Client: The target is a metalloregulator ArsR/SmtB family transcription factor: MRVFATASRVRLLFALIDGEHTVDELAAIVAMDPSAVSQQLRILRQLRFVATRRDGRRIHYRLHDHHVSELLAAVRHHHEHAARGWSSQGAAASEAKVK

The starting antibody Fv, numbered sequentially along each chain, is: VH: QVQLTESGPGLVAPSQSLSITCTVSGFSLTLYTVHWVRQPPGKGLEWLVVITQFDPTIYNSALKSRLSISKDNSKSQVFLKMNSLQTDDTAMYYCARSWSLSYWGQGTTLTVSS VL: DIELTQSPATLSVTPGDSVSLSCRASQSIDSDLHWYQQKSHESPRLLIKYASQLESGIPSRFSGSGSGTDFTLSINSVETEDFGMYFCQQDYGLELTFGGGTKLEIK

Predicted starting complex, target first:
């Protein structure tokens, strides 16, 4: 399964570069329904892209480790560089194959 | 090096509008949020607004009707506008990066006076 | 809107003393509480994020604890450069607020 095949999943990962968030916070940041956010985060946790901690009544999400944040920065940089170099055909969805 | 630098008019008359710019370097506005925070002389800090990586904005609800924020990712600039200024809007205005406000500019002073 | 109440308003100490600064939230904010130092004529500096995580480059004499509504910033063996204002700030639910501050001053 390709981690970056879904635009909503990519947006959630990029939102977590800059802070730790609950489902409701991420839903507001990325303009998605909270139940859809929760579903995507479950997938990302299974794939070890995000980690959780329970804190009071809520689950807080963060990127699993700094290697994930470096990967996301590289994906964003490649996407921005490629968009400057050619027409932005399909530029809203960038893809990196993970073995 | 992460840097944020605020620039603005310094002195503005009451009822006019404030426009201030935060110029950033060492990071991309496509990866990090930028916040505006103000501090009246001798007083505490008041958060104003954030613009996210995806352009959604969240405003201090008490000030929402007077504030707008925008950015230009290619120029690494964030723009704050505040309308209907009064003397109690006199403050140091800072921009800061990330939800934990991990990096701050040095601030720019706004004085609202006749 | 989440209010943060800092106490005491002023804390007078001698270098070498250990101190604790309190921040109390009007509702549970989990661990979404950050601590800043601000010296005269300077921008705030992040010390602690998420209640207890020491920011890179901050001396280990600073530590944070708490969750829910009650939070503490501790300074073990205050040094002369530690005098100034200390603010807490919450980011629970994406609308940020600051506490009123505690002034740490030399006795």
């Amino acid at each position: 399964m390709r981690v970056f095949a879904t635009a909503s999943r990519v947006r959630l990962l990029f939102a977590l570069i800059d802070g730790e968030h609950t489902v409701d916070e991420l839903a507001a940041i990325v303009a998605m329904d909270p139940s859809a956010v929760s579903q995507q985060l479950r997938i990302l946790r299974q794939l070890r892209f995000v980690a959780t901690r329970r804190d009071g009544r809520r689950i807080h999400y963060r990127l699993h480790d700094h290697h994930v944040s470096e990967l996301l920065a590289a994906v964003r940089h490649h996407h921005e560089h490629a968009a400057r170099g050619w027409s932005s055909q399909g530029a809203a969805a960038s893809e990196a194959k993970v073995k | 090096q992460v840097q944020l630098t605020e620039s603005g008019p310094g002195l503005v008359a009451p009822s006019q509008s404030l426009s201030i710019t935060c110029t950033v370097s060492g990071f991309s506005l496509t990866l990090y949020t930028v916040h505006w925070v103000r501090q009246p002389p001798g007083k505490g800090l008041e958060w104003l607004v954030v613009i996210t990586q995806f352009d959604p904005t969240i405003y201090n609800s008490a000030l929402k009707s007077r504030l707008s924020i925008s950015k230009d990712n290619s120029k690494s600039q964030v723009f704050l506008k505040m309308n209907s200024l009064q003397t109690d809007d006199t403050a140091m205005y800072y921009c800061a990066r990330s939800w934990s406000l991990s990096y701050w500019g040095q601030g720019t002073t706004l004085t609202v006076s006749s | 809107d989440i209010e943060l109440t800092q106490s005491p308003a002023t804390l007078s100490v001698t270098p070498g003393d250990s101190v604790s600064l309190s921040c109390r939230a009007s509702q549970s904010i989990d661990s979404d509480l950050h601590w800043y130092q601000q010296k005269s004529h300077e921008s705030p500096r992040l010390l602690i994020k998420y209640a207890s995580q020491l920011e890179s480059g901050i001396p280990s004499r600073f530590s944070g604890s708490g969750s829910g509504t009650d939070f503490t910033l501790s300074i073990n063996s205050v040094e002369t450069e530690d005098f100034g204002m200390y603010f807490c700030q919450q980011d629970y639910g994406l609308e940020l607020t600051f506490g009123g501050g505690t002034k740490l001053e030399i006795k």

Consultant: The structures here are computed, so every effect on binding is a prediction rather than a measurement.

Client: With H: and L: marking the binder's heavy and light chains, and target residues unprefixed, would binding be better or worse after L:G93R?

Consultant: Worse, by prediction. The glycine's backbone hydrogen-bonds to E25, while arginine only grazes that residue despite its opposite charge. A new bond from H:W99 to H21 apparently cannot compensate.

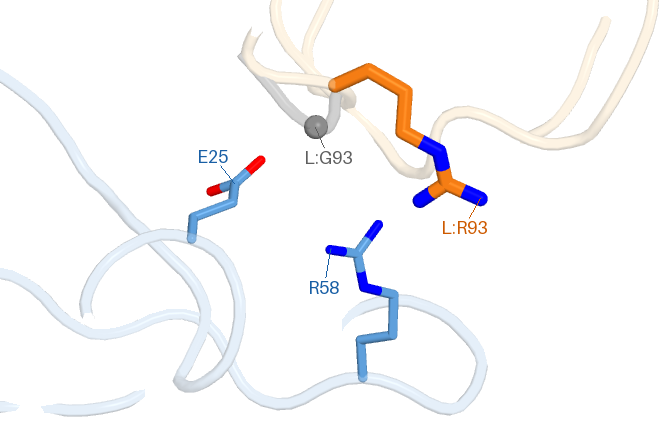
L:G93R beside E25 and R58, with the old residue gray, the new one orange and the target's residues blue. These views use one predicted model apiece and draw its polar contacts as dashes; the text follows the consensus of the predictions, so the two can differ.

Client: Where does a design with H:L31I, H:P56R, L:D30E and L:L94I stand relative to the parent, meaning the best so far?

Consultant: Far behind in predicted binding. In the parent, H:L31 rests against F14, A73 and R76, H:P56 brushes I29, L:D30 bonds to H60, and L:L94 meets E25 and I29. The design has no reliable placement, and no single mutation can be blamed.

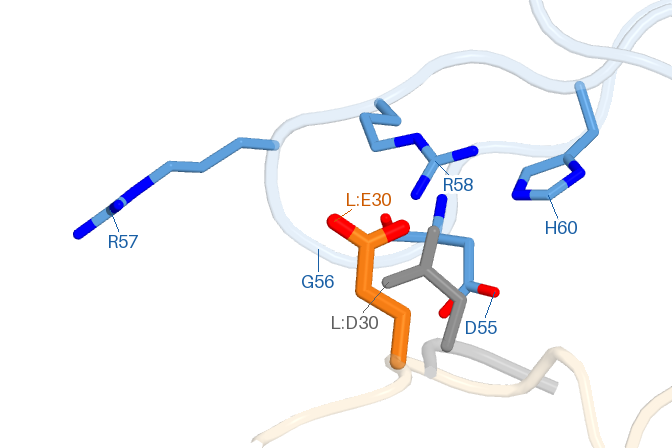
L:D30E with D55, R58 and H60.

Client: Is L:Y50R bad news for binding?

Consultant: No, the prediction is neutral, and the parent stays. Tyrosine lies against E20 and bonds to its backbone, whereas arginine sits near the similarly positive R53. These contacts don't explain why the exchange is tolerated.

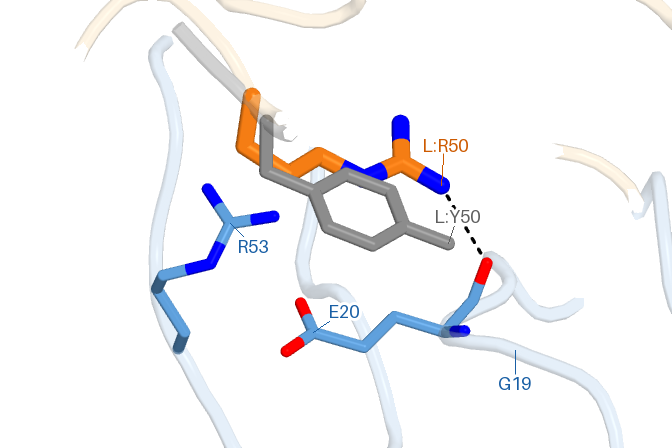
L:Y50R with G19, E20 and R53.

Client: Would binding be better or worse after H:F54W?

Consultant: Worse, as modelled. This CDR-H2 phenylalanine nestles among the helical residues R11, F14, A15, I29 and V30. Tryptophan keeps the others but loses I29, suggesting that its larger ring fits less well.

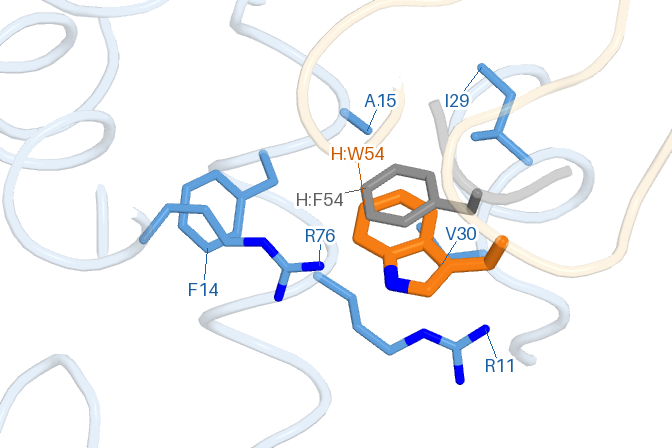
H:F54W among R11, F14, A15, I29 and V30.

Client: Where do H:T52N, H:Q53N, H:S98G and L:G93T together leave the design?

Consultant: Far behind the parent, by prediction. H:T52 has no consistent partner in the parent, but H:Q53 hydrogen-bonds to the F14 backbone, H:S98 to D18 and L:G93 to E25. Disturbing those bonds may be the cause, though the new arrangement is too uncertain to tell.

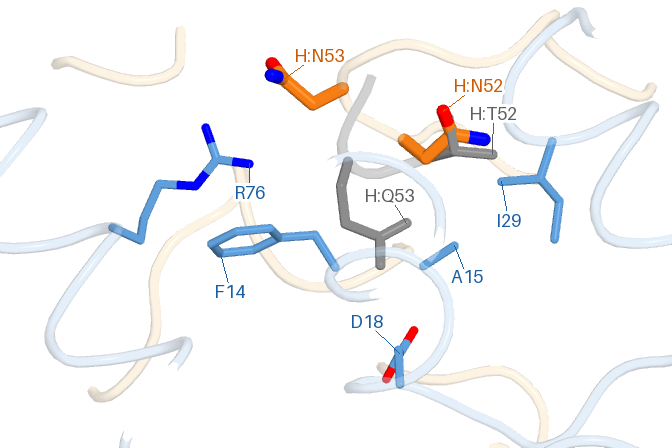
H:Q53N and H:T52N laid onto the parent's pose, near F14, D18 and I29.

Client: Is combining H:L31I, H:F54L, L:S31R and L:Y50D bad news?

Consultant: Yes, predicted binding suffers greatly, and no dependable complex emerges. The H:F54 ring and the L:S31 hydroxyl that bonds to D55 both disappear, while an acid replaces the tyrosine beside acidic E20. Any of the mutations could contribute.

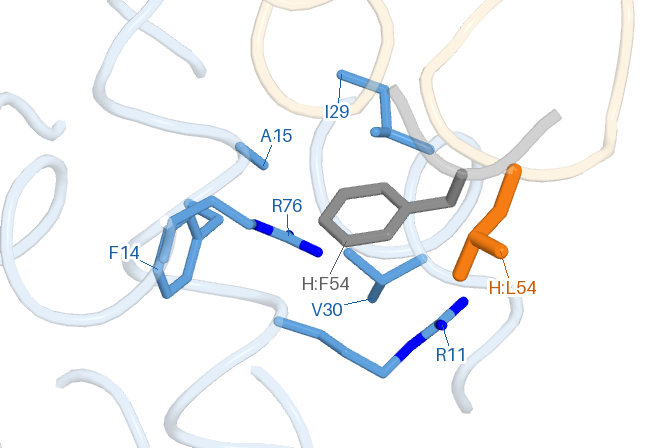
H:F54L laid onto the parent's pose, near R11, F14, I29 and V30.

Client: Would the antibody bind better or worse after L:D91Q?

Consultant: Better, by prediction, so this becomes the parent. The CDR-L3 aspartate hardly reaches E25, while glutamine hydrogen-bonds to the E20 backbone. A longer, neutral side chain that can donate a hydrogen bond plausibly suits these acidic surroundings.

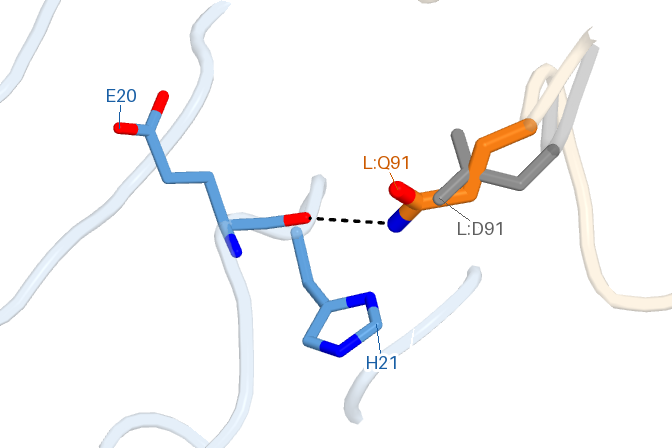
L:D91Q with E20 and H21.

Client: Where does adding L:D30Y put the design?

Consultant: Ahead in predicted binding, and the mutation is kept. Aspartate pairs with R58 and bonds to H60, but sits close to negative D55. Tyrosine lies against D55 and R58, probably relieving that repulsion. L:D32 picks up R58 and H60, and H:T30 gains a bond to R76, although some heavy-chain contacts with F14 and D18 go.

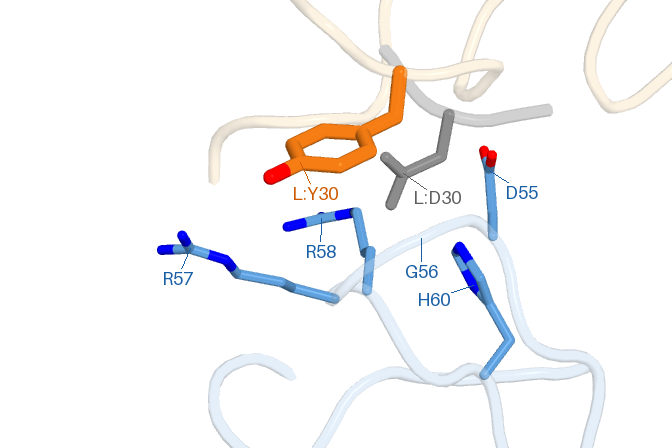
L:D30Y with D55, R58 and H60.

Client: Frankly, is H:F54D bad news?

Consultant: Yes, expected binding drops sharply. The parent's ring covers R11, A15, I29 and V30, and with aspartate the antibody cannot be placed convincingly. A small, charged group seems ill suited to this largely hydrophobic patch, even with R11 nearby.

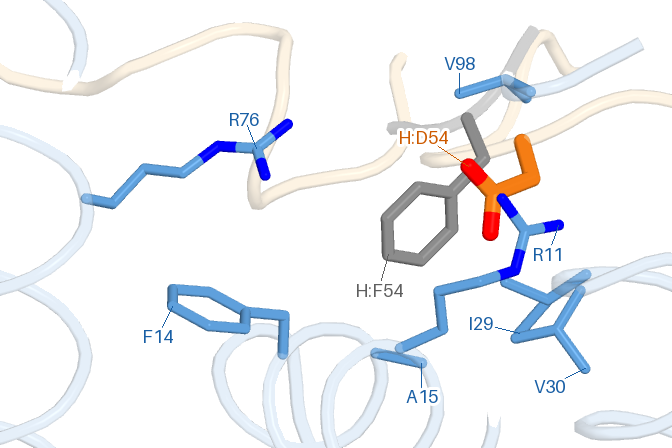
H:F54D laid onto the parent's pose, among R11, A15, I29 and V30.

Client: Would binding be better or worse with H:T30K, H:F54G, H:S98R and L:Y50W?

Consultant: Much worse, as computed, with no trustworthy pose to inspect. In the parent, H:T30 bonds to R76 and E80, H:S98 bonds to D18, and L:Y50 meets E20, R53 and H60. Removing the H:F54 side chain is a plausible cause, but its effect isn't isolated.

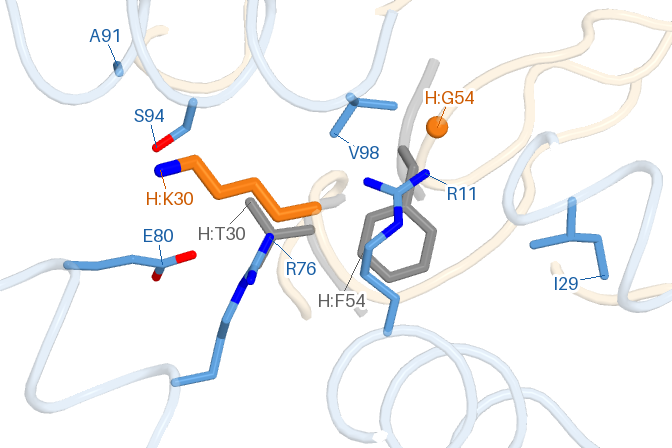
H:F54G and H:T30K laid onto the parent's pose, with R11, I29, R76 and E80.

Client: Where does L:Y92E stand against the parent?

Consultant: Behind, by prediction. Tyrosine lies along R58 and bonds to it through its own backbone. Glutamate forms a salt bridge with R58 instead, but brings negative charge near E25, and the bond that L:Q91 makes to E25 in this parent disappears. Those costs seem to outweigh the charge pairing.

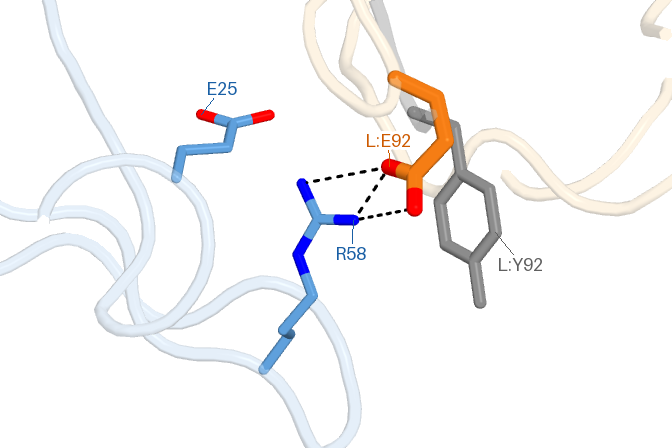
L:Y92E with E25 and R58.

Client: Is the combination of H:T30K, H:F54L, H:D55N and L:Y50K bad news?

Consultant: Yes, modelled binding suffers badly. H:K30 loses the bonds to R76 and E80, H:L54 gives up A15 and I29, and L:K50 retains only H60. H:N55 merely skims A28, I29 and A31, where aspartate has no lasting contact. The interface thins in several places, so the blame may be shared.

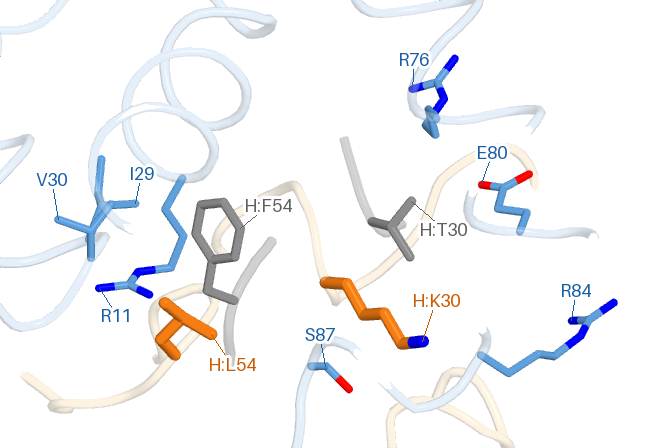
H:F54L and H:T30K with R11, I29, V30, R76 and E80.

Client: Would binding be better or worse after H:L31V?

Consultant: Worse, the prediction says. This CDR-H1 leucine spans F14, I17, A73 and R76, while valine reaches only I17 and R76, so it is probably too short. The bond from L:Q91 to E25 also goes.

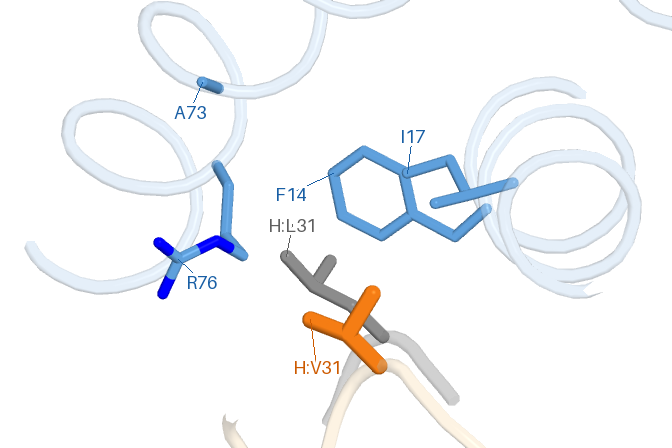
H:L31V among F14, I17, A73 and R76.

Client: Where does a design with H:T33I, H:T52S, H:P56N and H:L101M stand?

Consultant: Ahead in predicted binding, making it the new parent. H:I33 gives up threonine's side-chain bond to D18, keeps the backbone one and presses against D18 and I29. H:S52 and H:N56 both hydrogen-bond to the backbone of I29, a residue their predecessors only touch. H:W99 gains bonds to D18 and E25, while H:101 has no steady partner before or after. A closer fit around I29 may explain the gain, but no mutation earns the credit alone.

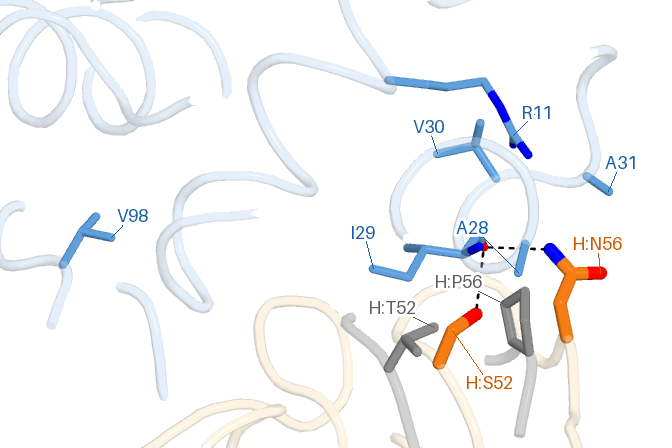
H:P56N and H:T52S with A28, I29, V30 and A31.

Client: Are H:T30Y, H:L31M, L:S31T and L:D32K together bad news?

Consultant: Yes, predicted binding falls steeply. Locally things look reasonable: H:Y30 trades a bond to R76 for packing there and on E80, H:M31 adds A73, L:T31 adds a bond to R53, and L:K32 pairs with E25 where aspartate pairs with R58. But the antibody shifts, and H:I33 and H:S52 lose I29, which may matter more than those gains.

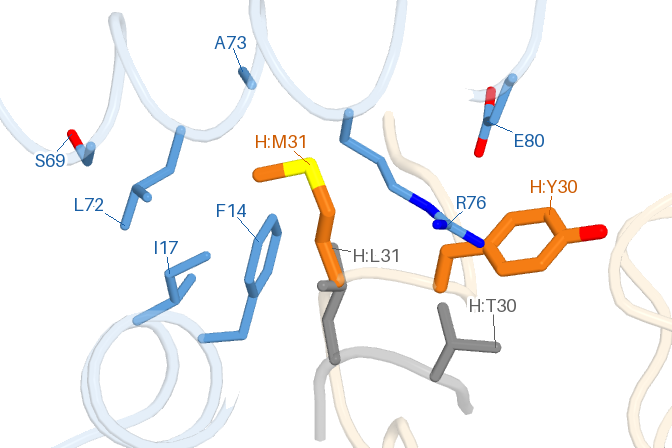
H:L31M and H:T30Y with F14, I17, A73, R76 and E80.

Client: Would binding be better or worse after H:I33L?

Consultant: Neither, it is expected to be similar, so the parent stays. Both isomers touch D18 and I29 and keep the backbone bond to D18, which probably explains the tolerance. Nearby, H:N56 gains A31, while H:F54 loses A15, H:W99 loses I29 and H:S98 loses its bond to the D18 backbone.

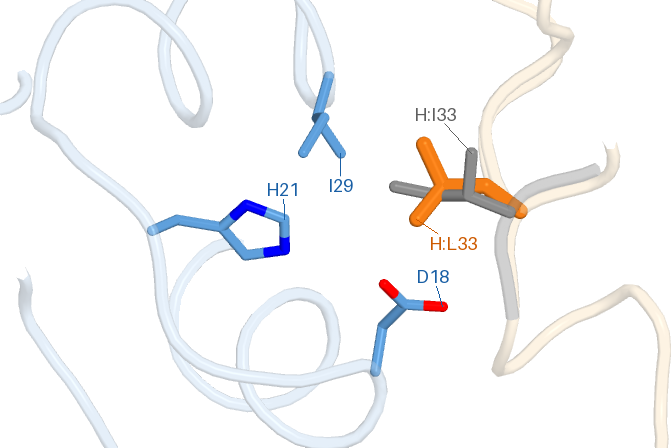
H:I33L with D18, H21 and I29.

Client: Which design is best overall?

Consultant: The one carrying L:D91Q, L:D30Y, H:T33I, H:T52S, H:P56N and H:L101M, predicted to bind far better than the start: VH: QVQLTESGPGLVAPSQSLSITCTVSGFSLTLYIVHWVRQPPGKGLEWLVVISQFDNTIYNSALKSRLSISKDNSKSQVFLKMNSLQTDDTAMYYCARSWSMSYWGQGTTLTVSS VL: DIELTQSPATLSVTPGDSVSLSCRASQSIYSDLHWYQQKSHESPRLLIKYASQLESGIPSRFSGSGSGTDFTLSINSVETEDFGMYFCQQQYGLELTFGGGTKLEIK

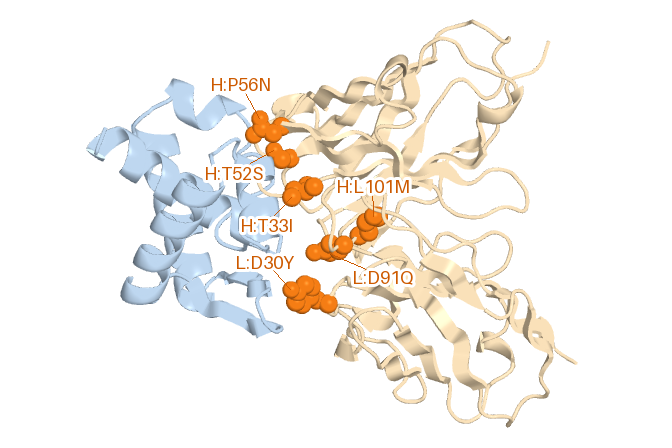
The whole final complex, with the target pale blue, the binder pale orange and side chains that differ from the start as orange spheres.

Client: What does this target want from a binder?

Consultant: The predictions favor well-fitted hydrophobic side chains on its helices: phenylalanine at H:54 against R11, A15, I29 and V30, and leucine at H:31 against F14, I17 and R76. Around I29 they favor, as a group, isoleucine or leucine at H:33 and small hydrogen-bond donors at H:52 and H:56. H:S98 and H:W99 hold D18, and L:S31 holds D55, though none is changed alone.

On the light chain, they favor neutral glutamine at L:91 near E20 and E25, tyrosines at L:30 and L:92 against R58, and glycine over arginine at L:93. They argue against acids at L:30, L:91 and L:92, a shorter side chain at H:31, tryptophan or aspartate at H:54, and combinations that gain local contacts while pulling the heavy chain off I29.